The target was a bacterial DUF2789 domain-containing protein. Its binding site ran across a partly acidic helical surface and onto an adjoining loop region with several hydrophobic side chains.

Target sequence: MEVHLHCMTHLFDQLGLASGREDIQAFLEFHRPLADHIRLSEAPFWSASQSALLREQVQQDADWVGVIDELNIRLRETTTNRGLPSPSPQGTAVDEQPFQVE

Starting minibinder, with two helices facing the site: SEEEEESEEERERRRRWLEENIPWAEHMLRKMRRMIAAIMAGEDDDLSPEERERRLKLIRAAYRNYERYYRELIEELAAQQ

In silico complex, binder last:
Amino acid sequence: MEVHLHCMTHLFDQLGLASGREDIQAFLEFHRPLADHIRLSEAPFWSASQSALLREQVQQDADWVGVIDELNIRLRETTTNRGLPSPSPQGTAVDEQPFQVE
Amino acid sequence: SEEEEESEEERERRRRWLEENIPWAEHMLRKMRRMIAAIMAGEDDDLSPEERERRLKLIRAAYRNYERYYRELIEELAAQQ
Repeated sequence: MEVHLHCMTHLFDQLGLASGREDIQAFLEFHRPLADHIRLSEAPFWSASQSALLREQVQQDADWVGVIDELNIRLRETTTNRGLPSPSPQGTAVDEQPFQVE
Repeated sequence: SEEEEESEEERERRRRWLEENIPWAEHMLRKMRRMIAAIMAGEDDDLSPEERERRLKLIRAAYRNYERYYRELIEELAAQQ
């Protein structure tokens, strides 16, 4: 395991969010997939101070860029690899509609 | 003239953004209803009763936030008439 100056746990701490492994996973599950047209910092589930932190850290501290990029990627994942076939992360050649009517 | 054209371009850009964002908010509301239904049906078989209730509380709170967000988007789009 590489030692990083900043990691996902530290980012969630800075955001004031519960930062345990299960807490981070639940956050990702609740809010994915963030649509491509929504900038990460503009997502509706941030407070104003959280949004500002995400904008400012990217501009001011290269050490945070990688962690924030990872968060951005994880929030935009559309499926998991468990239990069901999943479409390509980038493409949807055929519309498989796994979330049709309840 | 140029100021009017720029103002109209900004309104049109905002309207297109709203029209793209509203379906996303609807998708998130549907997803959270499915998650709640799955937990209520016992499809999360490894959760203790306390963990199940905690997860339901968190999802319901998130659902209310997305519902408010969705309503605000709809109201803003309607106000641009």

All structures and outcomes here came from computational prediction, so real binding may differ.

## Candidate 1: positions 21 and 28

N21→S + M28→I changed the binder's first helix, where N21 had packed on target I38 and M28 on target H31 and R32. The pair left the design a stronger predicted binder and became the parent sequence. In a shifted pose, S21 made backbone and side-chain hydrogen bonds with target H37, while I28 only grazed target H31, R32 and P33. The new bonds plausibly explained the gain, though neither substitution was tested alone.

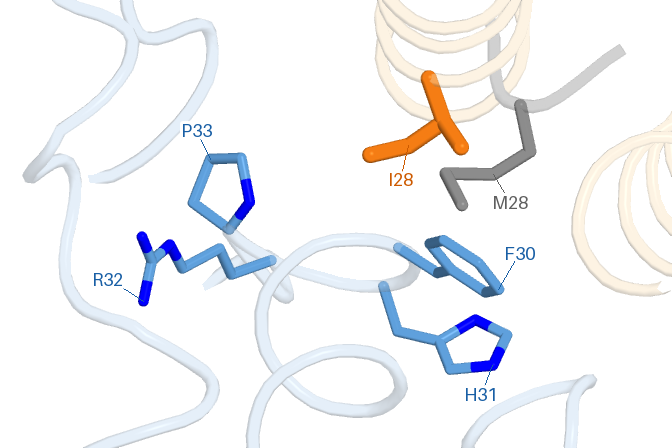
M28→I beside target F30, H31, R32 and P33, with the old side chain gray, the new one orange and target residues blue. These views use one predicted model apiece and draw its polar contacts as dashes; some don't hold up in repeat predictions, and the text doesn't count them.

## Candidate 2: positions 20 and 59

Binder E20 had rested on target H37, and I59, in the second helix, on target F30. E20→V + I59→F gave a far worse binder in the prediction. Both new residues kept those partners, but the pose moved, and binder W24 lost target I38 and P44 while gaining packing on P33. The bulkier phenylalanine may have displaced the binder.

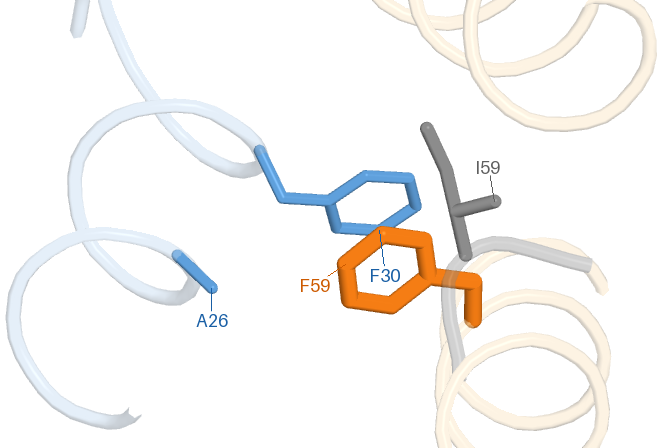
I59→F with target A26 and F30.

## Candidate 3: positions 27, 31 and 55

H27→W + K31→Q + R55→Y replaced a histidine that brushed target P33, a lysine hydrogen-bonded to the backbone of target E29, F30 and R32, and an arginine that salt-bridged target E29 and packed on F30. Following these substitutions, predicted binding was sharply reduced. No reliable pose emerged, but removing two positive charges beside an acidic helix was a likely cause.

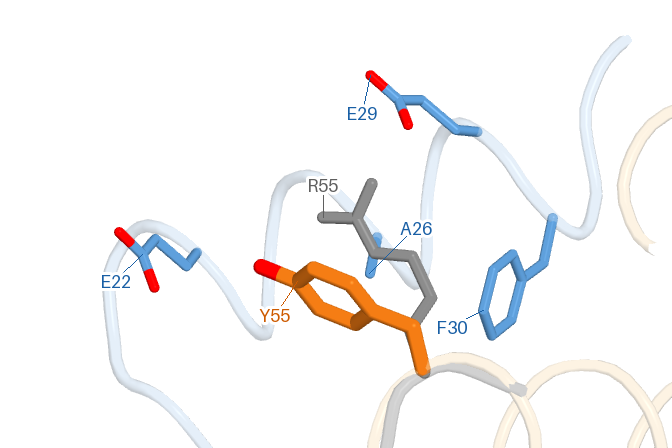
R55→Y laid onto the parent's pose, with target E22, A26, E29 and F30.

## Candidate 4: positions 21 and 66

Binder S21 had hydrogen-bonded to target H37, while Y66 bonded to target H31 and packed on H31 and P44. The S21→R + Y66→L variant's affinity was estimated to be far below the parent's. Its placement was uncertain. Arginine may have been too long for serine's spot, and leucine could not supply tyrosine's hydrogen bond.

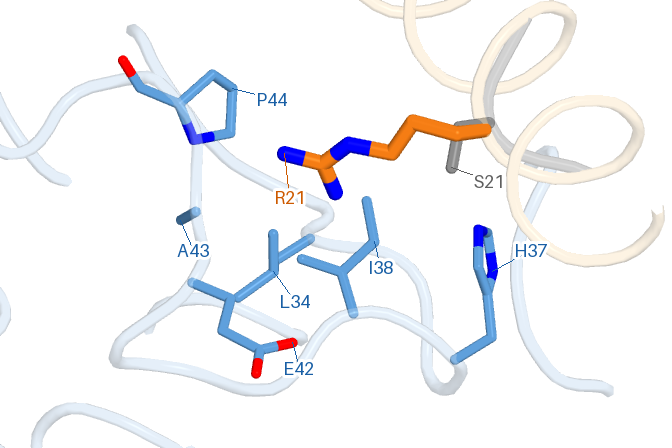
S21→R laid onto the parent's pose, with target L34, H37, I38, E42, A43 and P44.

## Candidate 5: positions 32, 58 and 63

M32→L + L58→I + Y63→F altered two binder residues that packed on target F30 and one, Y63, with no steady target contact. These left the design about as good a predicted binder, and the parent was retained. Despite a pose shift, L32 and I58 still met F30, and F63 made no lasting contact. The ring apparently accepted similarly sized aliphatic partners here.

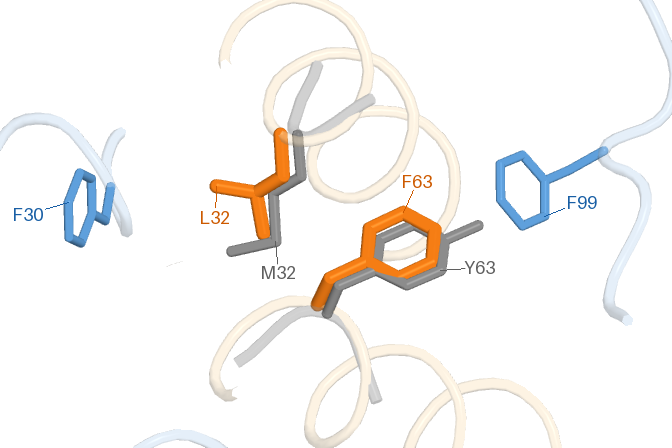
M32→L and Y63→F with target F30 and F99, the old binder laid onto the new pose.

## Candidate 6: positions 35 and 59

Binder M35 had lain against target E29 and F30, and I59 against F30. M35→I + I59→Y produced a much worse binder in the model. Both replacements touched F30, but the binder shifted, losing its R55 salt bridge to target E29 and its L58 contact with F30. Binder Y66 picked up target F45. As in candidate 2, an aromatic ring at 59 may have crowded F30.

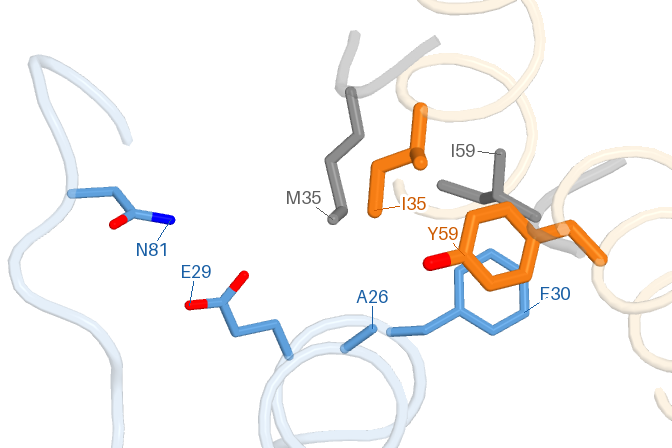
M35→I and I59→Y with target A26, E29, F30 and N81.

## Candidate 7: positions 66 and 69

Y66→R + Y69→S removed two second-helix tyrosines that packed on target P44, with Y66 also bonding to target H31. Afterward, computed binding was greatly reduced. The binder could not be placed with confidence. Aromatic rings stack well on proline, so losing both probably stripped away much of the packing there.

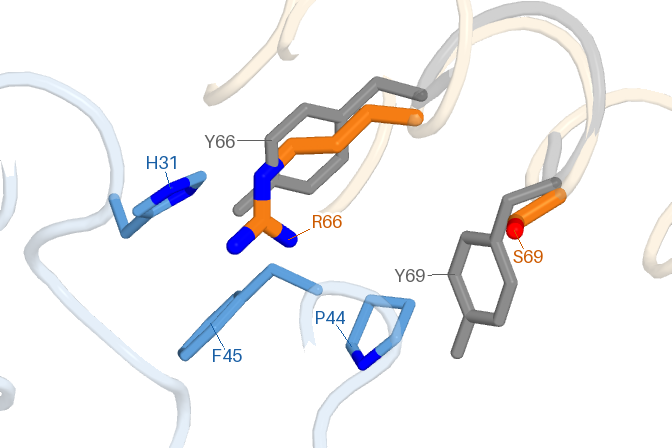
Y66→R and Y69→S laid onto the parent's pose, with target H31, P44 and F45.

## Candidate 8: positions 27, 31 and 35

Binder H27 had skimmed target P33, K31 had bonded to the target backbone, and M35 had covered target E29 and F30. The estimated affinity of H27→F + K31→V + M35→G fell far below the parent's. No dependable pose was found. Valine cannot donate lysine's side-chain hydrogen bonds, and glycine offers little packing and destabilizes helices, so either could have contributed.

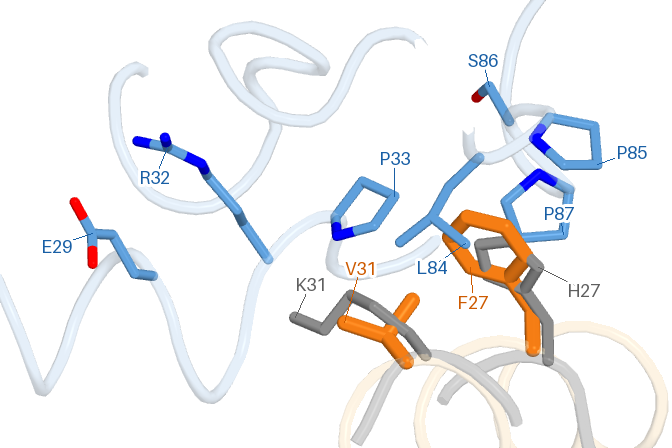
K31→V and H27→F laid onto the parent's pose, with target E29, R32, P33 and L84 through P87.

## Candidate 9: positions 51 and 55

Binder E51 had sat near the like-charged target E22, while R55 paired with target E29 and leaned on F30. E51→Q + R55→H left an equally good predicted binder and was not carried forward. In the shifted pose, Q51 hardly reached E22, H55 hydrogen-bonded to target D23 and packed on A26, and binder L58 lost F30. Less repulsion and the new bond may have offset the lost salt bridge.

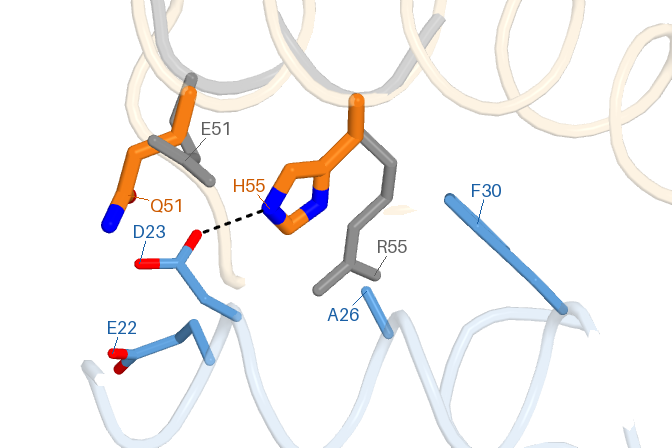
R55→H and E51→Q with target E22, D23, A26 and F30, the old binder laid onto the new pose.

## Candidate 10: positions 51 and 69

E51→I + Y69→L replaced the glutamate near target E22 and a tyrosine on target P44. The prediction was a worse binder. I51 packed on E22 and L69 on P44, but as the pose moved, binder Y66 lost P44 and W24 gained target F45. Poorer coverage of the proline perhaps outweighed any relief from repulsion.

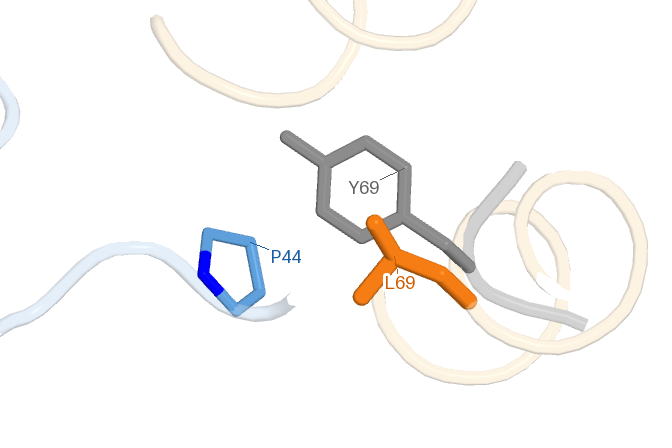
Y69→L with target P44.

## Candidate 11: positions 54, 59 and 66

Binder R54 had salt-bridged target D23, I59 had touched target F30, and Y66 had engaged target H31 and P44. Following R54→K + I59→V + Y66→V, modelled binding dropped steeply. K54 kept the salt bridge and V59 still met F30, but V66 made no steady contact, making the missing tyrosine the leading suspect.

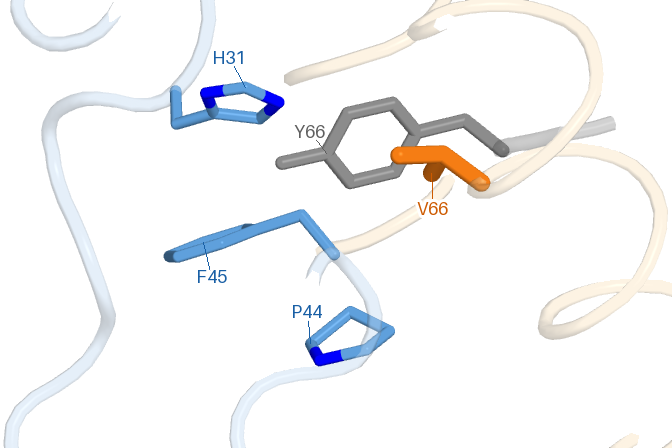
Y66→V with target H31, P44 and F45.

## Candidate 12: positions 21 and 69

S21→V + Y69→W exchanged the serine bonded to target H37 and the tyrosine resting on target P44. This variant's affinity was estimated to be much lower than the parent's. The pose shifted, with both new side chains on P44. Losing the H37 hydrogen bonds probably hurt, and tryptophan's bulk may have added to the cost.

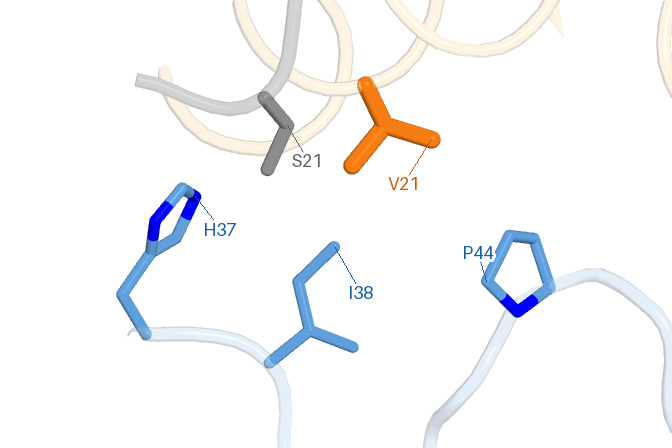
S21→V with target H37, I38 and P44.

## Candidate 13: positions 59 and 69

Binder I59 had packed on target F30, and Y69 on target P44. I59→A + Y69→F left the design a weaker predicted binder. Both contacts survived a pose shift, while binder W17 gained a hydrogen bond to target E42 and Y66 reached target F45. These contacts did not explain the decline, though alanine may have covered F30 less fully.

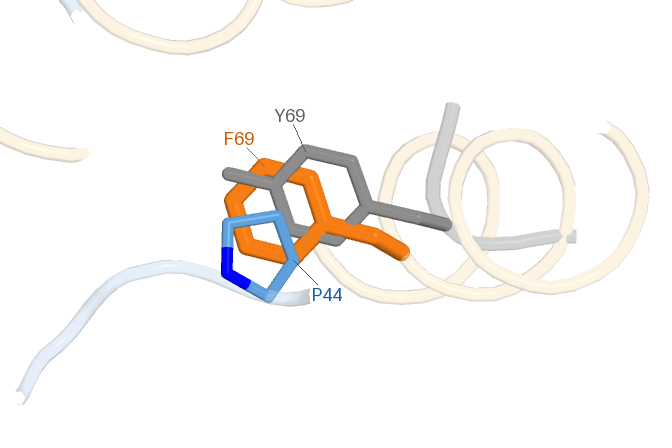
Y69→F with target P44.

## Candidate 14: positions 24 and 58

Binder W24 had bonded to the backbone of target P33 and packed on L34, A35, I38 and P44, while binder L58 touched target F30. W24→H + L58→M brought essentially no change in predicted binding, so the parent stayed. In a shifted pose, H24 bonded to the P33 and A35 backbone and packed only on L34 and A35. M58 kept F30, but binder Y66 lost its hydrogen bond to target H31. The extra backbone bond may have compensated for these losses.

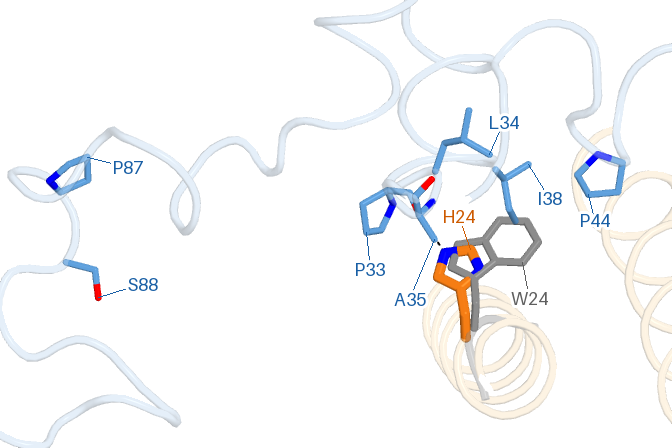
W24→H with target P33, L34, A35, I38, P44, P87 and S88.

## Candidate 15: positions 32, 51 and 65

Binder M32 had packed on target F30, E51 had been close to target E22, and N65 had made no steady contact. Following M32→L + E51→K + N65→I, predicted binding was enhanced, and this became the parent sequence. L32 kept F30, K51 only grazed E22, and I65 lightly touched target P44 and F45. Charge reversal and a little added hydrophobic contact may both have helped. Removing the acid had not sufficed in candidates 9 and 10, however, and no substitution was isolated.

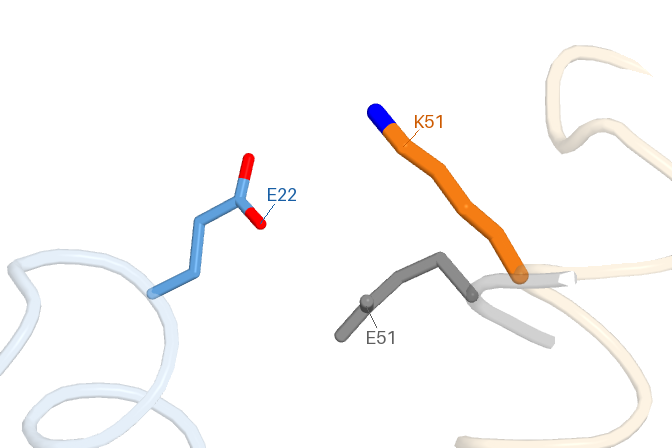
E51→K with target E22.

## Candidate 16: positions 21 and 27

In this parent, S21 bonded to target H37 and H27 packed on target P33. The S21→D + H27→M variant's affinity was estimated to be lower than the parent's. It adopted a different pose, with D21 packing on target S47 and hydrogen-bonding to A48 and S49, and M27 lacking a steady partner. The new bonds apparently did not make up for those lost.

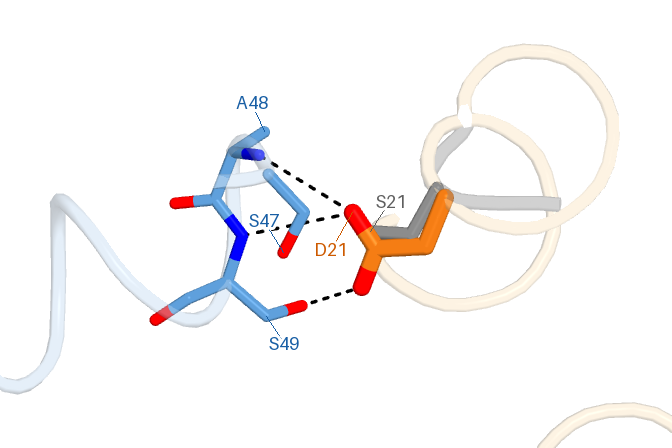
S21→D with target S47, A48 and S49, the old binder laid onto the new pose.

## What the predictions favored

Candidate 15 was the best overall, carrying N21→S + M28→I + M32→L + E51→K + N65→I. It had a confidently modelled interface and was predicted to bind far better than the starting design.

Final sequence: SEEEEESEEERERRRRWLEESIPWAEHILRKLRRMIAAIMAGEDDDLSPEKRERRLKLIRAAYRIYERYYRELIEELAAQQ

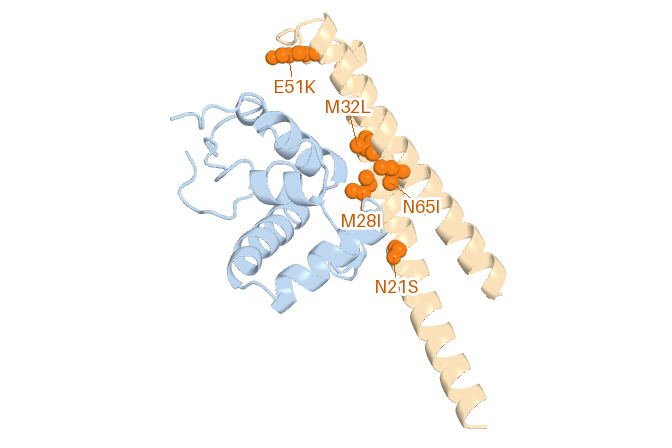
The final complex, target pale blue and binder pale orange, with side chains that differ from the start as orange spheres.

Along the target's loop, the predictions favored a small serine at binder position 21 to hydrogen-bond with H37, and a hydrogen-bonding ring at 24, either tryptophan or histidine. They also favored tyrosines at 66 and 69 over target P44, with Y66 reaching target H31. Every candidate replacing S21 or either tyrosine fared worse, although always alongside other substitutions.

Target F30 was best served by medium-sized aliphatic side chains at binder positions 32, 35, 58 and 59. Positions 32 and 58 tolerated conservative swaps, whereas both larger and smaller replacements for I59 appeared only in poorer candidates.

Beside the acidic helix, the predictions favored binder K31 for bonding to the target backbone, a positive residue at 54 for target D23, and arginine at 55 for target E29, though histidine there was tolerated alongside Q51. The best design also had lysine instead of an acid facing target E22. The main things to avoid appeared to be crowding F30 with aromatic rings, uncovering P44, and giving up the hydrogen bonds made by binder S21 and K31.